User: My target is acyl-coenzyme A thioesterase 13: MTSMTQSLREVIKAMTKARNFERVLGKITLVSAAPGKVICEMKVEEEHTNAIGTLHGGLTATLVDNISTMALLCTERGAPGVSVDMNITYMSPAKLGEDIVITAHVLKQGKTLAFTSVDLTNKATGKLIAQGRHTKHLGN
My starting minibinder is: MSKKELKERRRVLMSLLRQAKEVKKETKNRNHRIIASLLMYLIKTALAKPEVSEKEVKAYVTKTIKLVKKEDKELEAEAKRNN

Predicted starting complex, target first:
Amino acid sequence: MTSMTQSLREVIKAMTKARNFERVLGKITLVSAAPGKVICEMKVEEEHTNAIGTLHGGLTATLVDNISTMALLCTERGAPGVSVDMNITYMSPAKLGEDIVITAHVLKQGKTLAFTSVDLTNKATGKLIAQGRHTKHLGN
Amino acid sequence: MSKKELKERRRVLMSLLRQAKEVKKETKNRNHRIIASLLMYLIKTALAKPEVSEKEVKAYVTKTIKLVKKEDKELEAEAKRNN
Repeated sequence: MTSMTQSLREVIKAMTKARNFERVLGKITLVSAAPGKVICEMKVEEEHTNAIGTLHGGLTATLVDNISTMALLCTERGAPGVSVDMNITYMSPAKLGEDIVITAHVLKQGKTLAFTSVDLTNKATGKLIAQGRHTKHLGN
Repeated sequence: MSKKELKERRRVLMSLLRQAKEVKKETKNRNHRIIASLLMYLIKTALAKPEVSEKEVKAYVTKTIKLVKKEDKELEAEAKRNN
């Protein structure tokens, strides 16, 4: 009856009203949420691009941070944690007008640390744009 | 928002938080525990950010808790018939 995707949409809606997330989260479409996994989509618009018309590397880092945290919220513990380490490999550009898919997984959740991954792919071609690894401290 | 209104907002949100925590503690359904955790996070976001609509949060949390409790009762009743 009630799905995690619906619940996560309400969390995103509340967060975007904080205005600081509106430029990033308000343009993201949540595709699905399951235990430890979140899939989002975003169209690359001018506000997302660098001077040469491709997705800004800083925004890619913001997406990795936020979407991995959403995946972590979709666990029984539901603790968003704080960042310890984030590694991003940029493999190909995403151009103005293209749709990207952002797929986040909780790889492992221990007592104090959570390990997550995020892939950014071109929706039309499936080509890998970037891969992130994000380790978060969950507290005790 | 006035000092009095903020205090009342906090009271309502804390009541909702306790209800979500209770659901998380009592449910035997994994997905319902995850949903309860999401509700707790939404409520905490509203507690930290006065610009988040208390009315919308209350409506969603109350509706979701009601649905989860109803489904938990149906699952328990089904389990008893199958034993």
How does it sit?

Advisor: All structures and binding effects here are computed predictions, not measurements. The binder's second helix supplies most of the interface. I34 nestles among target M4, P35 and C74 through E76, while L38, Y41 and L42 cover a patch around target V11 and L73. Binder R33 forms a salt bridge with target E76, whose backbone hydrogen-bonds to binder K24 and S37. From the third helix, Y60 hydrogen-bonds to target S7.

User: Would ordering I35S with E56S give me a better binder?

Advisor: Yes, a far better one is predicted, and it becomes the working design. On the second helix, position 35 trades packing against target T2 for a hydrogen bond to S3. Position 56, on the third, loses its salt bridge to target K17, and binder L38 gains target L8. This step alone cannot apportion credit.

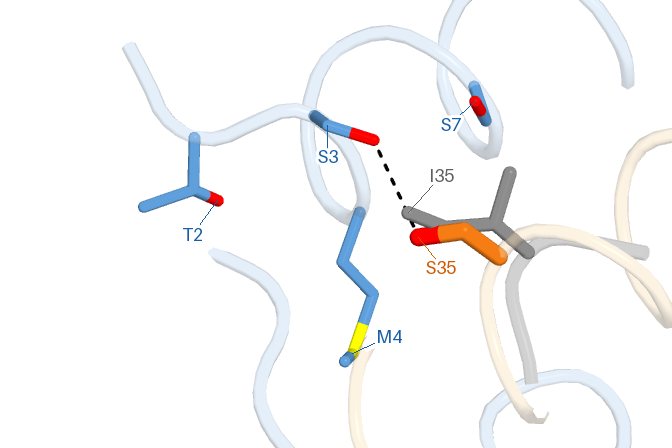
I35S beside target T2, S3, M4 and S7, with the old side chain gray, the new orange and target residues blue. Only one of the repeated predictions is pictured each time, with dashes for its possible hydrogen bonds; a bond that most other predictions lack is treated as absent in the text.

User: If S56E were the only difference, would binding remain the same?

Advisor: Yes, predicted binding is about the same, so S56 stays. Glutamate adds a salt bridge to target K13 where serine has no steady partner. Since restoring it matters little, the earlier gain appears to come from I35S.

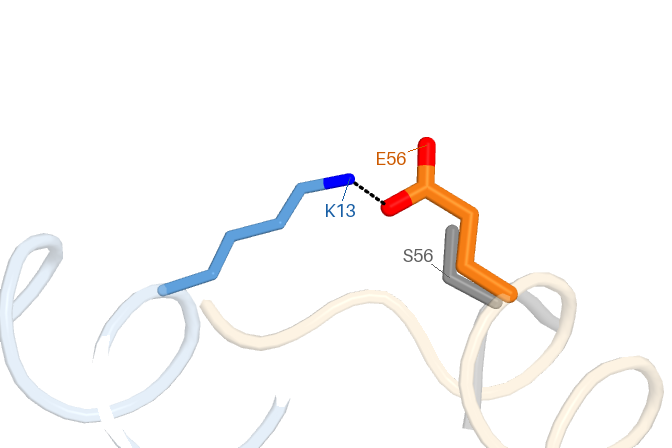
S56E beside target K13.

User: Explain whether S35I gains or loses affinity.

Advisor: It loses a great deal of predicted affinity, so S35 stays. No reliable bound arrangement emerges. Serine's hydrogen bond to target S3 may help seat this version of the binder.

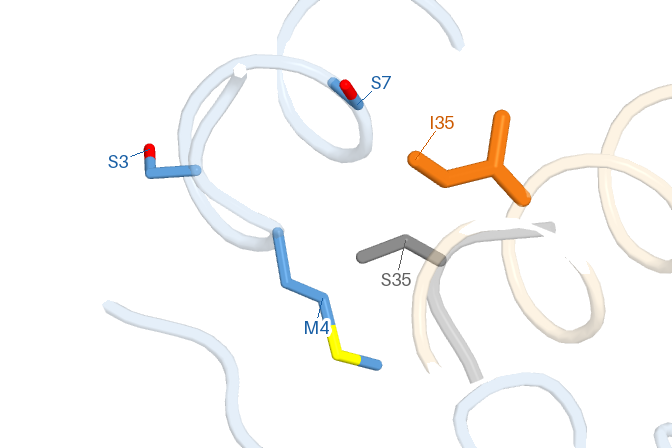
S35I with target S3, M4 and S7.

User: How does T27S with K49N and L67Q fare?

Advisor: It fares better in the predictions and becomes the working design. In the binder's loops, N49 rests against target A18, which lysine only grazed, while position 27 still has no steady contact. On the third helix, Q67 newly brushes target T2. These small shifts single out no cause.

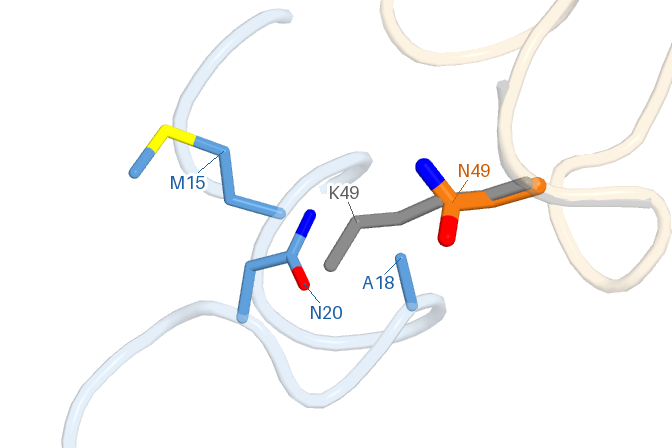
K49N near target M15, A18 and N20.

User: Does R33H with I34M push affinity up or down?

Advisor: Sharply down, as modelled. Methionine keeps isoleucine's neighbors, but histidine loses the salt bridge to target E76. Binder K24 and S37 also lose their bonds to that residue's backbone, with K24 shifting to target R77. A disturbed grip on this loop plausibly explains the drop.

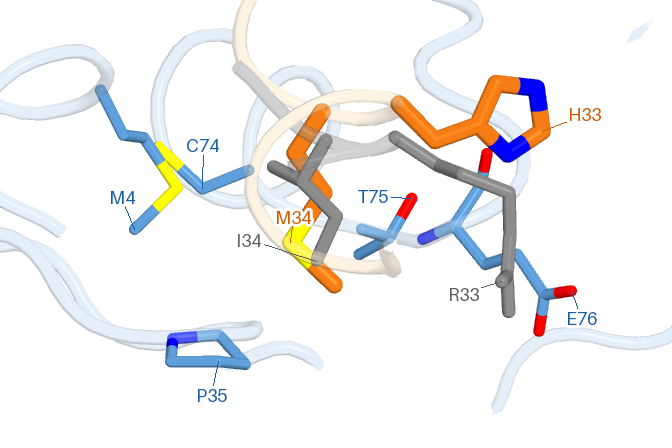
R33H and I34M with target M4, P35 and C74 through E76.

User: How would I34H, L38I and N49S change the interaction?

Advisor: They are expected to weaken it. H34 hydrogen-bonds to the backbone of target E76, but binder S37 stops doing so. I38 exchanges target C74 for M4, and S49 keeps target A18. Polar histidine may suit the largely nonpolar niche poorly, though its effect is not isolated.

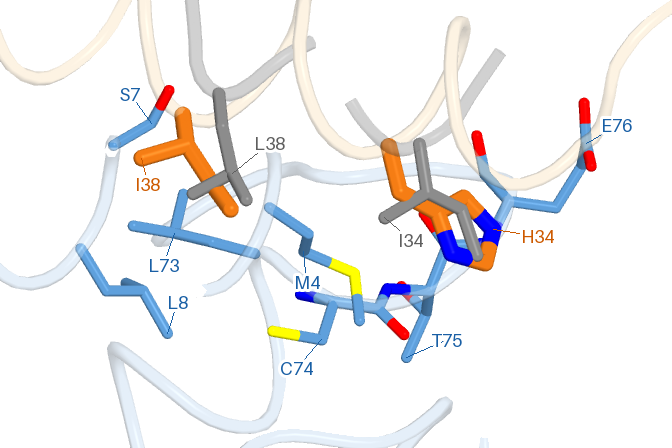
I34H and L38I with target M4, S7, L8 and L73 through E76.

User: Would ordering S35I now give me a better binder?

Advisor: Yes, a better one is predicted, and I35 joins the working design. Serine has no steady contact in this background, whereas isoleucine lies against target T2 and M4. Binder V68 and E71 also engage target T2, and binder Y41 reaches target M15. The same mutation hurt earlier, so its value apparently depends on the trio T27S, K49N and L67Q.

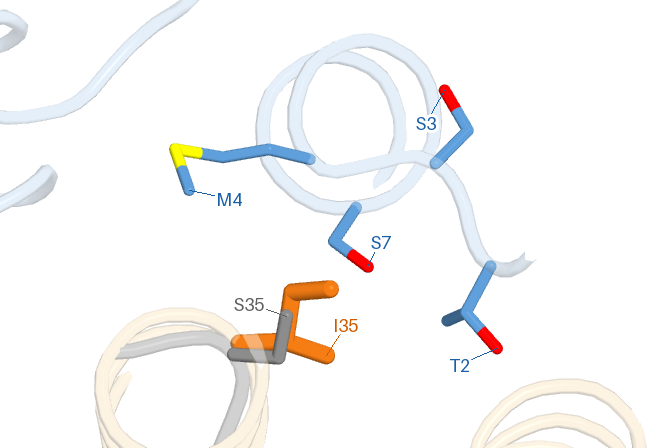
S35I with target T2, S3, M4 and S7.

User: If I35L and V68F were the only differences, would binding remain the same?

Advisor: No, computed binding would fall steeply. L35 touches target S3 and M4, while binder positions 35, 68 and 71 all let go of target T2. Both replacements are hydrophobic, suggesting that shape matters beside the target's N-terminus.

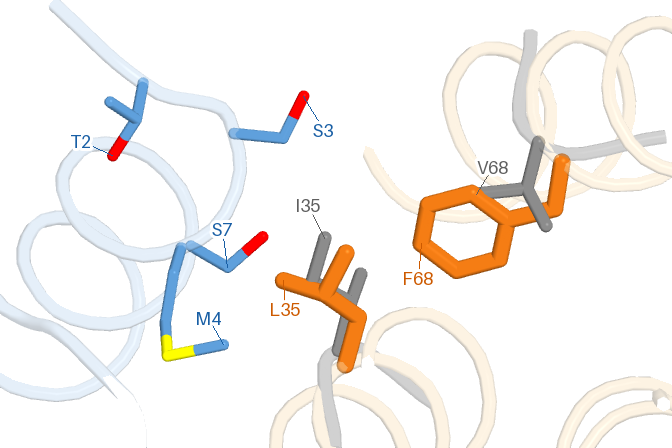
I35L and V68F with target T2, S3, M4 and S7.

User: Does L42F gain or lose affinity?

Advisor: It loses predicted affinity. On the second helix, phenylalanine keeps leucine's contacts with target E10 and V11 and adds A14. The contacts don't explain the loss, though the ring may be too bulky.

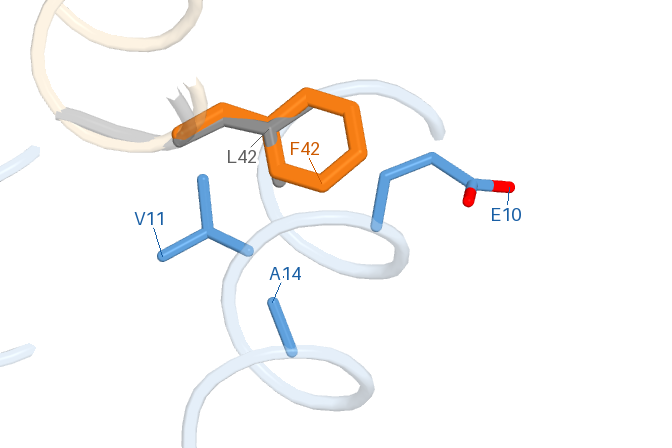
L42F beside target E10, V11 and A14.

User: Briefly, how does E22K with R30L and S56E fare?

Advisor: About equally in the predictions, so none is kept. L30 retains target E76 but loses P35, E56 pairs with target K13, and position 22, on the first helix, has no steady contact either way.

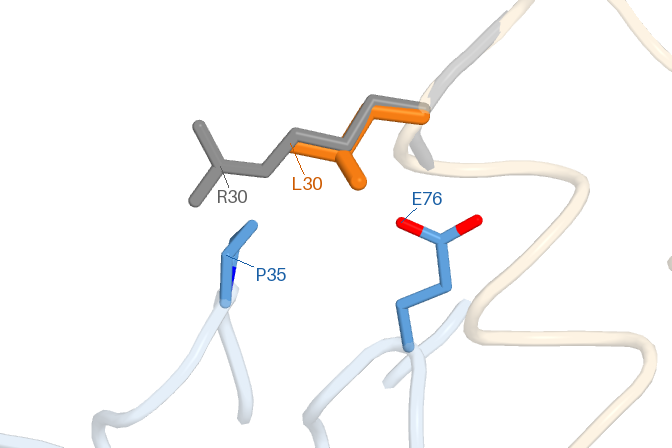
R30L beside target P35 and E76.

User: In your view, does I35D push affinity up or down?

Advisor: Neither, the predictions suggest, so I35 stays. Aspartate hydrogen-bonds to target S3 and S7, while binder positions 35, 68 and 71 release target T2. The new polar bonds may offset the lost contacts.

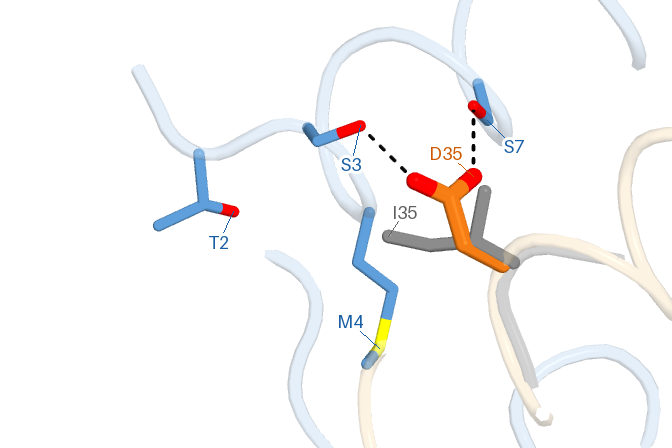
I35D with target T2, S3, M4 and S7.

User: How would R30L with I34L change the interaction?

Advisor: It is predicted to weaken greatly, with no dependable placement of the binder. R30L was tolerated in another combination, so suspicion falls on I34L, whose different branching may fit poorly between target M4, P35 and the E76 loop.

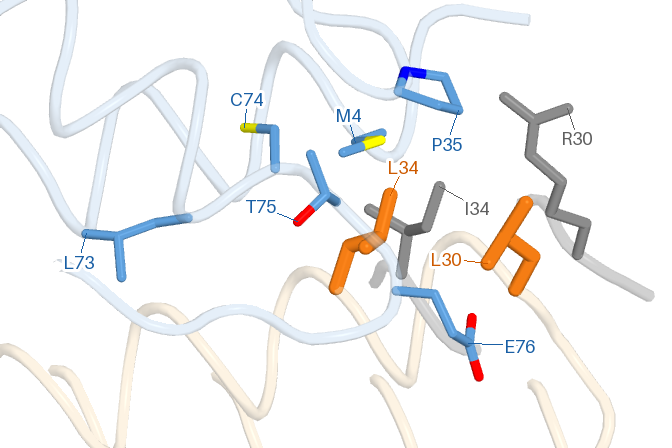
R30L and I34L with target M4, P35 and L73 through E76.

User: Would ordering R30E give me a better binder?

Advisor: No, an equivalent one is expected, so R30 stays. Glutamate gives up arginine's contacts with target P35 and E76, while binder K24 settles against that E76. Arginine's packing here seems dispensable.

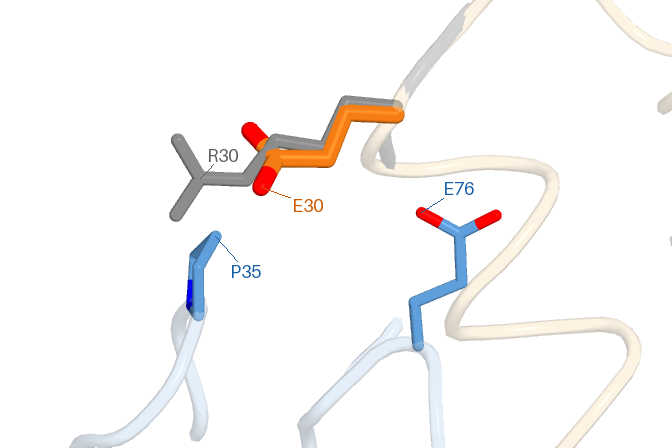
R30E near target P35 and E76.

User: With R33K alone, would binding remain the same?

Advisor: Yes, roughly, as modelled, and R33 stays. Lysine still leans on target E76 without the salt bridge, so losing that bridge is unlikely to explain the R33H and I34M result by itself.

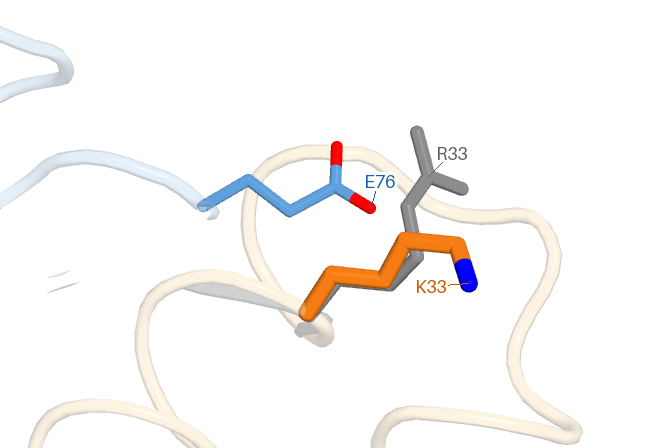
R33K beside target E76.

User: Explain whether S56E gains or loses affinity in this background.

Advisor: Neither; predicted affinity is conserved, and S56 stays. Glutamate again reaches target K13 where serine lacks a partner. Exposed charge pairs often yield little because water competes for them.

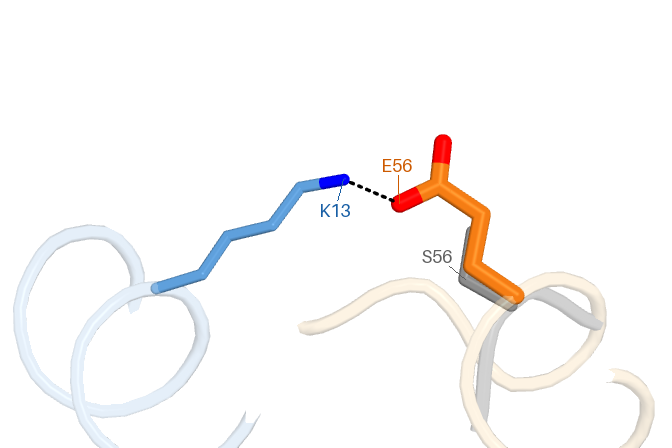
S56E with target K13.

User: How does K24N with L38F and E51H fare?

Advisor: Far worse in the predictions, which give no trustworthy complex. Phenylalanine may crowd leucine's place against target L8 and L73, and asparagine may be too short to reach target E76. Binder loop residue E51 only grazed target K17. This step cannot separate their effects.

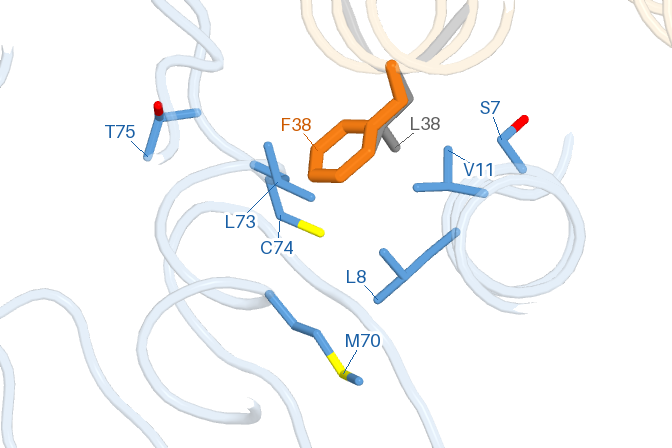
L38F laid onto the earlier design's pose, with target S7, L8, V11, M70 and L73 through T75.

User: Do K24R, R30E and Y60F push affinity up or down?

Advisor: Far down, as computed, and the binder sits differently. R24 and E30 have no steady contacts, and F60 moves from target Q6, S7 and E10 to target L25, I28 and L30. R30E alone was neutral, so losing tyrosine's hydroxyl or lysine's bond to target E76 is the likelier cause.

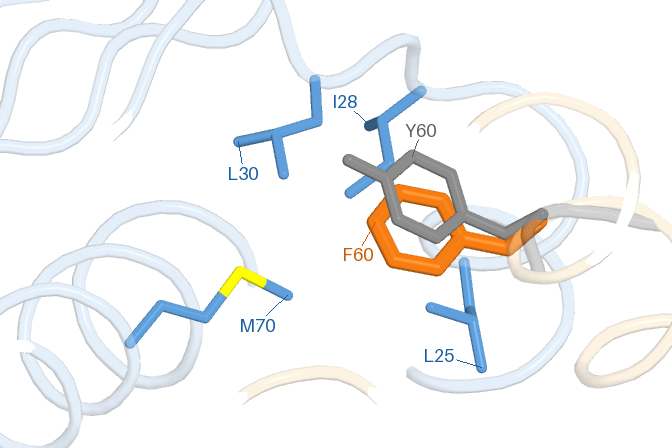
Y60F with target L25, I28, L30 and M70, the old binder laid onto the new pose.

User: How would R33Y, N49M and Q67L change the interaction?

Advisor: They are expected to weaken it severely, leaving the binder's position uncertain. Tyrosine removes a positive charge beside target E76, and the other mutations replace polar side chains near target A18 and T2. Any of them could contribute.

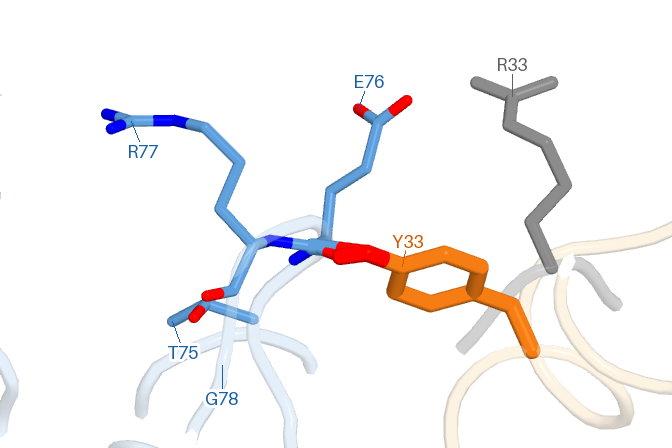
R33Y with target T75 through G78.

User: Would ordering N31E give me a better binder?

Advisor: No, an equivalent one is predicted, so N31 stays. Early in the second helix, glutamate keeps target M4 and adds P35, but binder I35, V68 and E71 lose target T2. These changes may cancel.

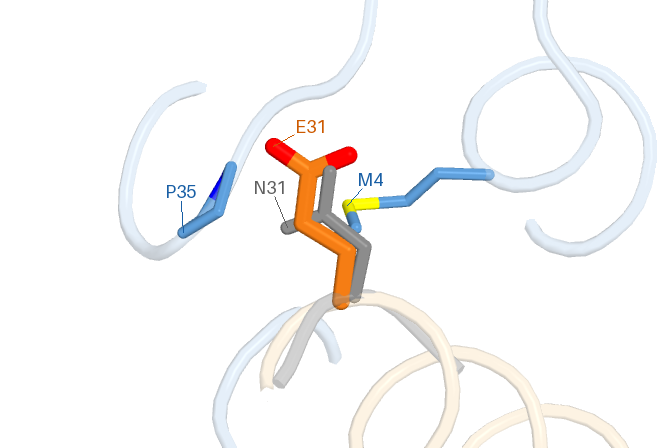
N31E beside target M4 and P35.

User: Which design ranks highest, and what does this target want?

Advisor: The working design with T27S, K49N, E56S and L67Q, predicted to bind far better than the start: MSKKELKERRRVLMSLLRQAKEVKKESKNRNHRIIASLLMYLIKTALANPEVSEKSVKAYVTKTIKQVKKEDKELEAEAKRNN

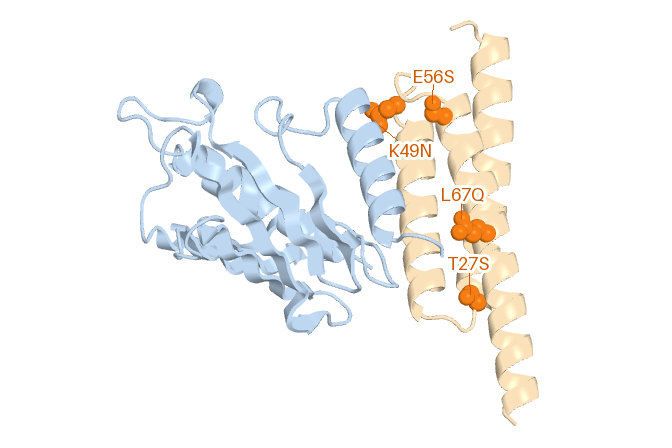
The whole complex, with the target pale blue, the binder pale orange and side chains differing from the start as orange spheres.

The predictions favor a closely fitted hydrophobic face on the binder's second helix: isoleucine at 34, leucine at 38 and 42, and the unvaried Y41 alongside. Around it, they favor K24 and S37 bonding to the backbone of target E76, arginine or lysine at binder position 33, and Y60 bonding to target S7. Much of that evidence comes from combined mutations.

Binder position 35 depends on context. Serine is favored without S27, N49 and Q67, and isoleucine or aspartate with them. Positions 30, 31 and 56 tolerate the replacements tried.

The predictions argue against phenylalanine at 42 and, less directly, against extra bulk at 38 or 68 or replacing I34. They also give no reason to chase a peripheral salt bridge from position 56.